Engineer: The target is a DNA methyltransferase, or possibly one domain of it: MQSFTERVVAIIQQIPPGHVMTYGQVAAEAGNPRGARQVVRVLHSMSKKYDLPWHRIINAQGGISTPENAEEKGNAQRQRLTSEGVQFDDKGRIPLEIYRWHPPL

The starting binder is an antibody Fv: VH: EVQLVQSGAEVKKPGSSVKVSCKASGYTNSAYLMHWVRQAPGQGLEWIGEIDSYREITKYNQKFKDRATLTVDKSTSTAYMELSSLRSEDTAVYYCAREETDLVDSYEEVWGQGTLVTVSS VL: DIQMTQSPSSVSASVGDRVTITCKASQSIGDDLAWYQQKPGKSPKLLIYKGNNLQSGVPSRFSDSGSGTDFTLTISSLQPEDFATYFCQQSDELPLTFGGGTKVEIK

Structure prediction before any mutation:
Amino acid sequence: MQSFTERVVAIIQQIPPGHVMTYGQVAAEAGNPRGARQVVRVLHSMSKKYDLPWHRIINAQGGISTPENAEEKGNAQRQRLTSEGVQFDDKGRIPLEIYRWHPPL
Amino acid sequence: EVQLVQSGAEVKKPGSSVKVSCKASGYTNSAYLMHWVRQAPGQGLEWIGEIDSYREITKYNQKFKDRATLTVDKSTSTAYMELSSLRSEDTAVYYCAREETDLVDSYEEVWGQGTLVTVSS
Amino acid sequence: DIQMTQSPSSVSASVGDRVTITCKASQSIGDDLAWYQQKPGKSPKLLIYKGNNLQSGVPSRFSDSGSGTDFTLTISSLQPEDFATYFCQQSDELPLTFGGGTKVEIK
């Protein structure tokens, strides 16, 4: 059986360019709907190791800035998403109804 | 910012079923768990079950497992609780409660206004 | 199922009184306890979650203490709007279970 962490990594790796998921969505799809904080921890600890598309994980409001992110990391996330064709709205948010990815299950 | 509006009161006969709706308005794009809780007149609160927003996996209180069905319709932002084989002891106010699961460092929940279901002959 | 035993079942108190309500779990639940307030004809309102986290907009006169099996809700100086029924609820394991409630009444 895969661990929650292994399921999280596998889900994040599958997100196609130009698409996003929220932290809570990843947690729910990985089998622990209360695991959004753990998804943040997985991204922090494993993104370099597994070359995860961390820039495709955003908050529930469509935002890319969090209190834990440096301004430089937020700018890099925006740049990567823009290069994949993601368009931010006038408030700097990603419309989830357009860009949210639903993994096959 | 999310509000939950439940369907109106119902009067049912023993042996019948009831389906209570819970419609979300406001920002509804977050991951959530929808809980269903009931309260008989003058009594405490009793958890019926929950359904998650993405896998639609349900978990039930064993007491209701054979009679309760929880569903969601994502296209209308509406959750449903159906209770079958009704008896007089099922007379209660039924609440939906939305637990936000997309928050990393905080906790939020929203309750519907309640739906009175009366079971009488 | 984790049984939540709440006491007292009712309290008669005056405005300004300190009110304490206790909740005992049949097994350790860590800090996985919430407190709710409910007024007649209304849905429950969350006051405190995860032991001692005060919900936004809840006055600071409400506090929680305890962990494991024994928890106490304290209202440090009772106000007229605090006359209500209070419930504890555990979230450590399913099914979620509630205490029987404590009705706080005007003396």

What does the site look like?

Analyst: It spans target helix residues Y23, G24, Q25, A28, E29, A36, R37 and V40, and loop residues including T22, P33, R34, A60, Q61 and R100. At the start, heavy-chain E50 and E99 form salt bridges with target R34, and heavy-chain D105 forms one with target R37. Numbering is sequential along each chain, not by an antibody scheme. All structures and outcomes here are computed predictions, not measurements.

Engineer: What's the binding outcome of heavy-chain A31Y?

Analyst: No meaningful shift is predicted. Alanine rests against target G24, while tyrosine lies against Q25. Heavy-chain Y54 gains a hydrogen bond to target E29, but heavy-chain Y27 loses target A60 and Q61, so the changes may cancel. The starting design remains the current lead.

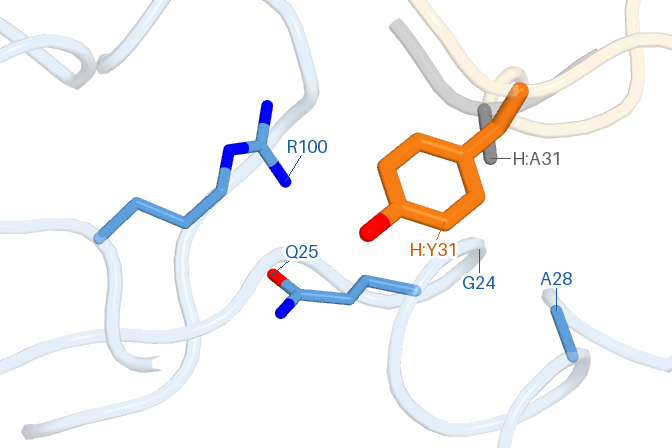
Heavy-chain A31Y near target G24 and Q25, with the old side chain gray, the new one orange and target residues blue. Dashes in these pictures mark polar contacts in a single prediction; some don't hold up in repeat predictions, and the text doesn't count them.

Engineer: Does heavy-chain Y54K leave binding better or worse than the current lead?

Analyst: Far worse, by prediction, so it is dropped. The tyrosine contacts target Q25 and R100 and hydrogen-bonds to R100. The lysine variant cannot be placed reliably, perhaps because a flexible chain replaces a broad ring.

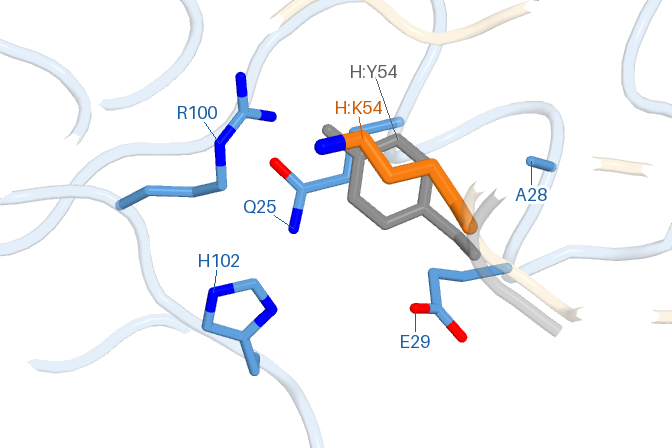
Heavy-chain Y54K, overlaid on the earlier design's pose, near target Q25 and R100.

Engineer: What is the expected affinity change for heavy-chain Y27L and V104P with light-chain L96F?

Analyst: An increase is expected, and this becomes the current lead. The proline keeps valine's contacts with target R37 and V40 and trades Y23 for A36. Light-chain F96 reaches target R34, where leucine has no stable contact. Heavy-chain L27 keeps target Q61 but gives up A60. Proline may stiffen the loop, and aromatic rings pair well with arginine, but no single substitution can take the credit.

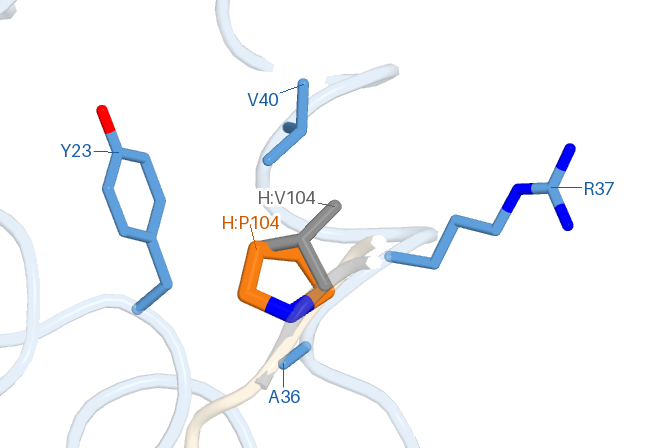
Heavy-chain V104P beside target Y23, A36, R37 and V40.

Engineer: Heavy-chain L27Y and D102E with light-chain F96V: good idea or bad idea for binding?

Analyst: Bad idea; predicted binding drops sharply. The tyrosine only grazes target A60 and Q61, and the glutamate keeps aspartate's hydrogen bonds to target T22 and the G24 backbone. The valine loses target R34, although heavy-chain E99 gains packing there. The missing ring or the longer acid could be responsible.

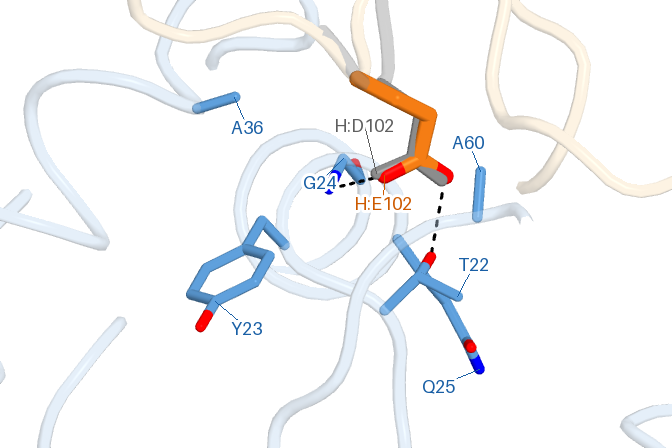
Heavy-chain D102E beside target T22, G24 and A60.

Engineer: What's the outcome of heavy-chain Y54H, D102N and P104L?

Analyst: A large reduction in modelled binding. In the current lead these positions hold three target patches: Q25 and R100; T22, G24 and A60; and A36, R37 and V40. The variant has no dependable bound arrangement, so the effects of a smaller ring, a lost charge and a freer backbone cannot be separated.

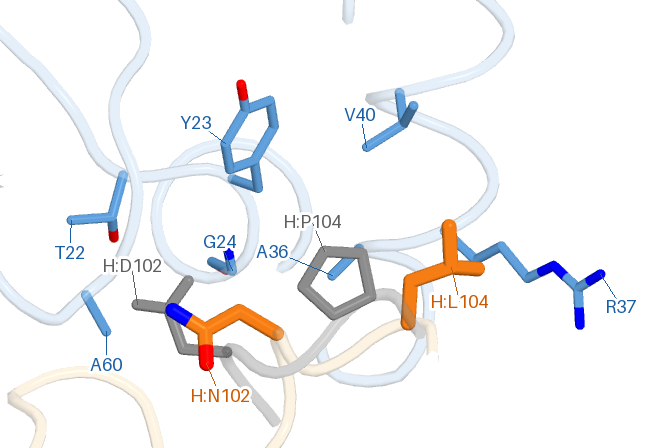
Heavy-chain P104L and D102N, overlaid on the earlier design's pose, near target T22, G24, R37 and V40.

Engineer: Tell me whether heavy-chain A31V makes binding better or worse.

Analyst: Better in the prediction, and it joins the current lead. Valine keeps alanine's contact with target G24 and adds Q25. Heavy-chain Y54 also leaves target R100 and gains a hydrogen bond to Q25. A slightly larger aliphatic group probably fills the space beside the glycine more fully.

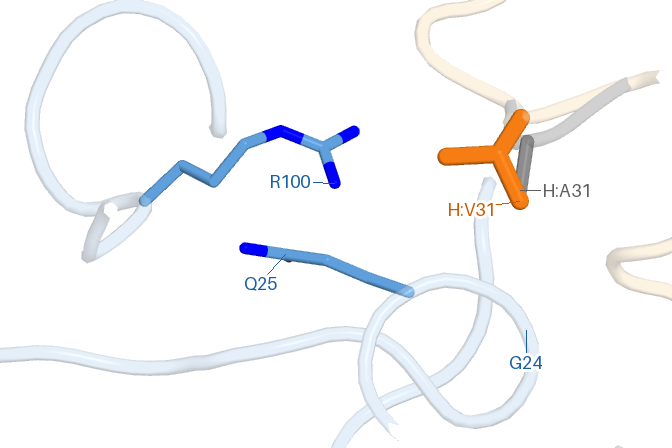
Heavy-chain A31V beside target G24, Q25 and R100.

Engineer: What affinity change is expected for heavy-chain T58P?

Analyst: None to speak of is expected, so the current lead stays. Neither residue contacts the target consistently. Heavy-chain D52 gains contact with target P33, without evident benefit.

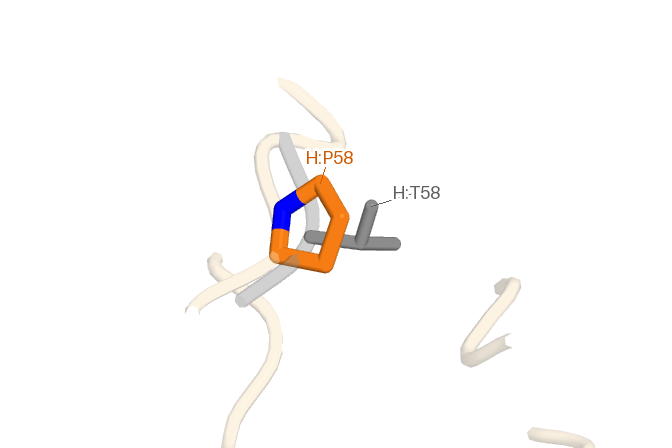
Heavy-chain T58P, with no target residue close enough to be drawn.

Engineer: Are heavy-chain N29Y and D102E with light-chain F96V a good idea or a bad one?

Analyst: A bad one; computed binding falls steeply. Heavy-chain N29 touches target L96 and makes a backbone hydrogen bond to R100, whereas tyrosine contacts A60 and bonds to Q61. The glutamate keeps aspartate's partners, but the valine again loses target R34. Heavy-chain V31 also loses target G24, and heavy-chain P104 loses target Y23. Both variants pairing D102E with F96V fare badly, which casts suspicion on that pair.

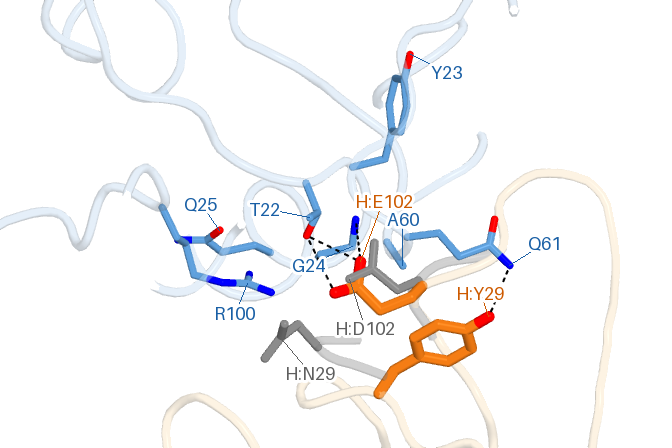
Heavy-chain D102E and N29Y near target T22, G24, A60, Q61 and R100.

Engineer: What happens to binding with heavy-chain L33K and E50D plus light-chain F96W?

Analyst: A large predicted reduction. All three original residues meet target R34: the leucine lies against it and P33, the glutamate forms a salt bridge, and the phenylalanine adds packing. The variant's placement is too uncertain to give new contacts. Plausibly, lysine repels the arginine, aspartate falls short or tryptophan crowds it.

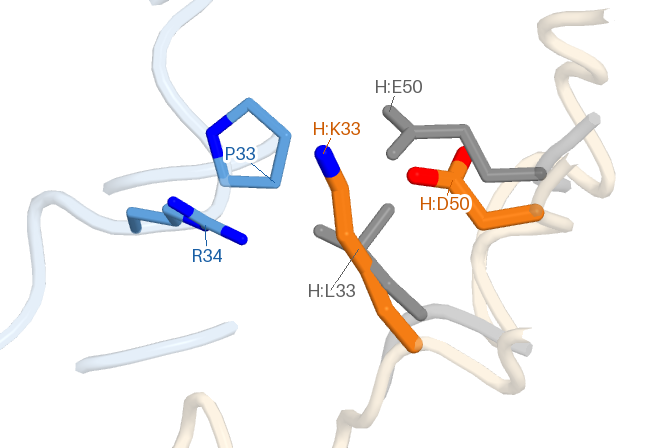
Heavy-chain L33K and E50D beside target P33 and R34.

Engineer: Is binding better or worse with heavy-chain Y54D?

Analyst: Much worse, as modelled. In the current lead, the tyrosine lies across target Q25, A28 and E29 and hydrogen-bonds to Q25 and E29. No trustworthy pose emerges with aspartate, which lacks the ring's reach and may also repel target E29.

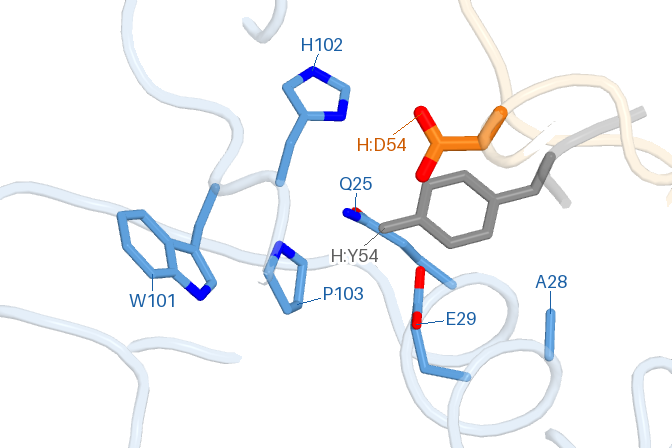
Heavy-chain Y54D near target Q25, A28 and E29.

Engineer: What is the expected affinity change for heavy-chain V31L, D102E and P104I?

Analyst: A decrease is expected. The leucine and glutamate both lose packing against target G24, though the acid's hydrogen bonds persist. Isoleucine keeps the proline's present partners, target Y23, A36 and V40, and adds packing and a backbone hydrogen bond with R37. Heavy-chain N29 loses its bond to target R100. A poorer fit around target G24 may outweigh the additions.

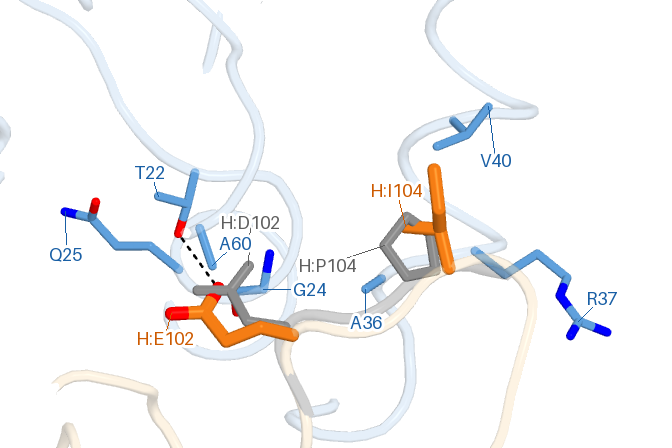
Heavy-chain D102E and P104I near target T22, G24, R37 and V40.

Engineer: Heavy-chain Y54K, now on the current lead: good idea or bad?

Analyst: Bad; predicted affinity falls a long way. Lysine only brushes target Q25, A28, E29 and H102, without tyrosine's hydrogen bonds, and heavy-chain N29 loses its bond to target R100. Both charges fare poorly here, which suggests that the ring and its hydroxyl matter more than complementing target E29.

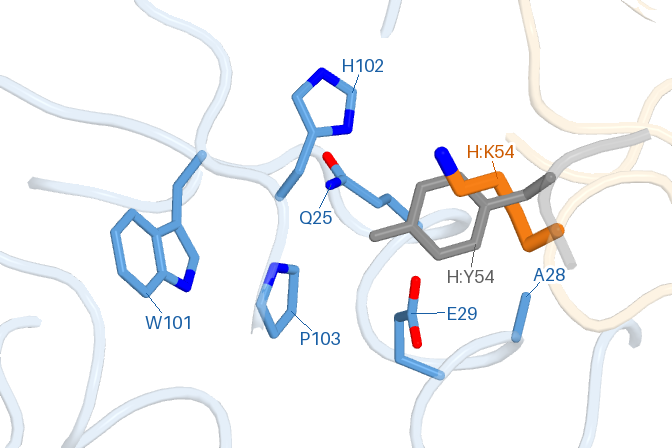
Heavy-chain Y54K near target Q25, A28, E29 and H102.

Engineer: What's the binding outcome of heavy-chain L27Y, S53A and T58P?

Analyst: A predicted improvement, and all three enter the current lead. None of these positions holds a stable target contact before or after, and heavy-chain N29 loses its bond to target R100. The contacts do not explain the gain.

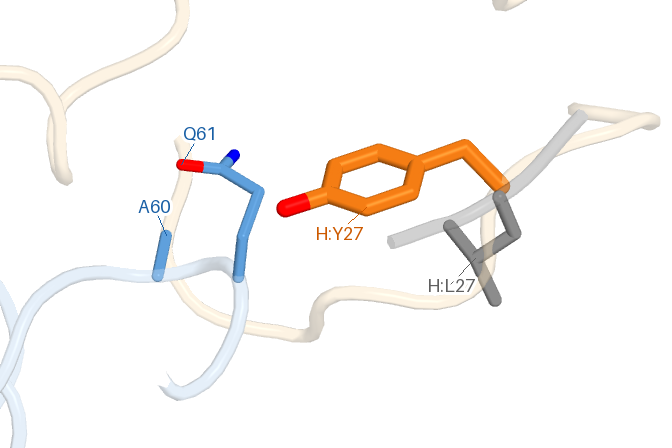
Heavy-chain L27Y near target A60 and Q61.

Engineer: Tell me whether heavy-chain D52S binds better or worse than the current lead.

Analyst: Neither; modelled binding looks about equal, so aspartate stays. Serine retains little of its contact with target P33. Meanwhile heavy-chain R55 leaves target A28 for a salt bridge with E29, a hydrogen bond to the P103 backbone and contact with L105, which may compensate.

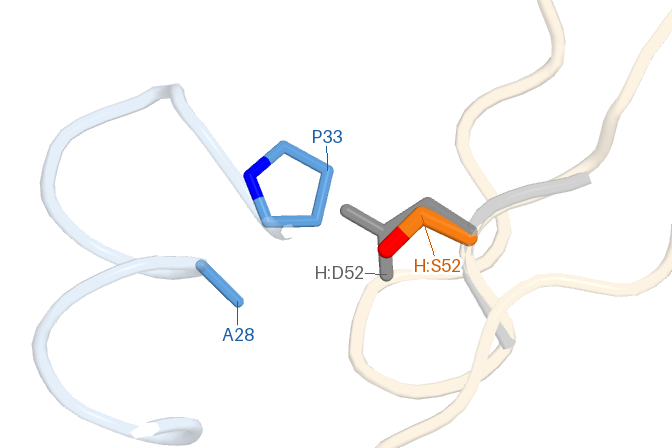
Heavy-chain D52S near target A28 and P33.

Engineer: What affinity change is expected for heavy-chain V31L alone?

Analyst: Essentially none is predicted, and valine stays. Leucine covers the same target G24 and Q25, while heavy-chain R55 loses packing against target A28. This hints that leucine is not the main problem in its earlier combination, though the background differs.

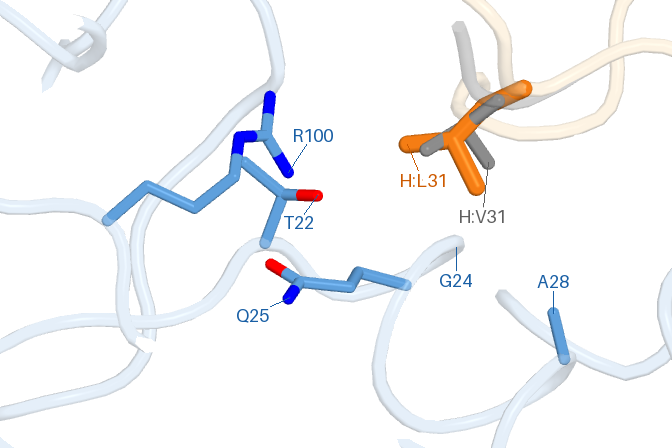
Heavy-chain V31L beside target G24, Q25 and A28.

Engineer: Heavy-chain L33T, D102S and P104G: good or bad for binding?

Analyst: Bad; computed binding drops greatly. The leucine covers target P33 and R34, the aspartate bonds to T22 and G24, and the proline meets Y23, A36 and V40. The variant has no reliable pose. Trimming all three probably removes contact surface, and glycine may loosen the loop.

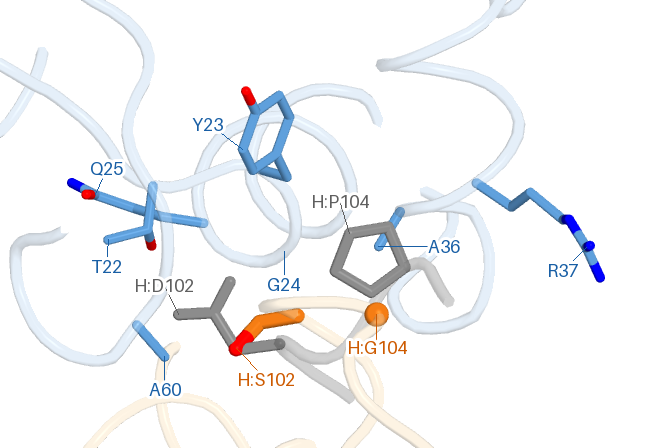
Heavy-chain D102S and P104G, overlaid on the earlier design's pose, near target T22, Y23, G24 and A36.

Engineer: Which design is best overall?

Analyst: The one carrying heavy-chain A31V, S53A, T58P and V104P with light-chain L96F, with heavy-chain position 27 back at tyrosine. It is predicted to bind far better than the start, with a confidently modelled interface.

Its sequence is: VH: EVQLVQSGAEVKKPGSSVKVSCKASGYTNSVYLMHWVRQAPGQGLEWIGEIDAYREIPKYNQKFKDRATLTVDKSTSTAYMELSSLRSEDTAVYYCAREETDLPDSYEEVWGQGTLVTVSS VL: DIQMTQSPSSVSASVGDRVTITCKASQSIGDDLAWYQQKPGKSPKLLIYKGNNLQSGVPSRFSDSGSGTDFTLTISSLQPEDFATYFCQQSDELPFTFGGGTKVEIK

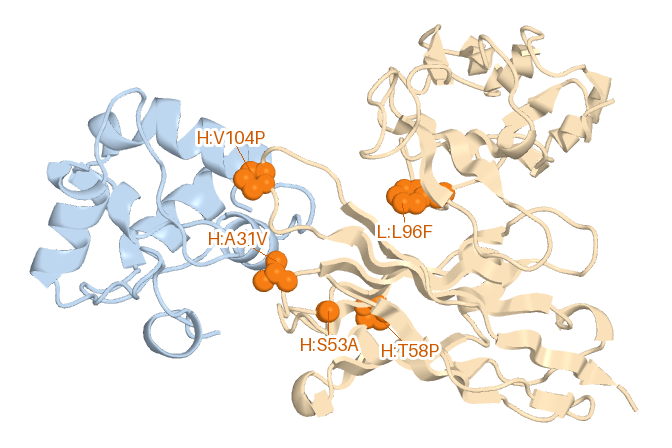
The whole final complex, with the target pale blue, the binder pale orange and side chains that differ from the start as orange spheres.

Engineer: What does this target want from a binder?

Analyst: The clearest lessons come from single substitutions. The predictions favor tyrosine at heavy-chain 54, lying along target Q25, A28 and E29, and disfavor lysine or aspartate there. At heavy-chain 31 they favor a medium aliphatic side chain, valine or leucine, covering target G24 and Q25.

Around target P33 and R34, the favored design combines salt bridges from heavy-chain E50 and E99 with packing from heavy-chain L33 and T101 and light-chain F96. It places a short acid, heavy-chain D102, at target T22 and G24, and a compact, rigid heavy-chain P104 against target Y23, A36 and V40. These preferences are less certain because they rest on contacts and combined substitutions. With that caution, the predictions favor keeping the acids and the ring around target R34, avoiding a positive charge beside it, and not lengthening or neutralizing heavy-chain D102.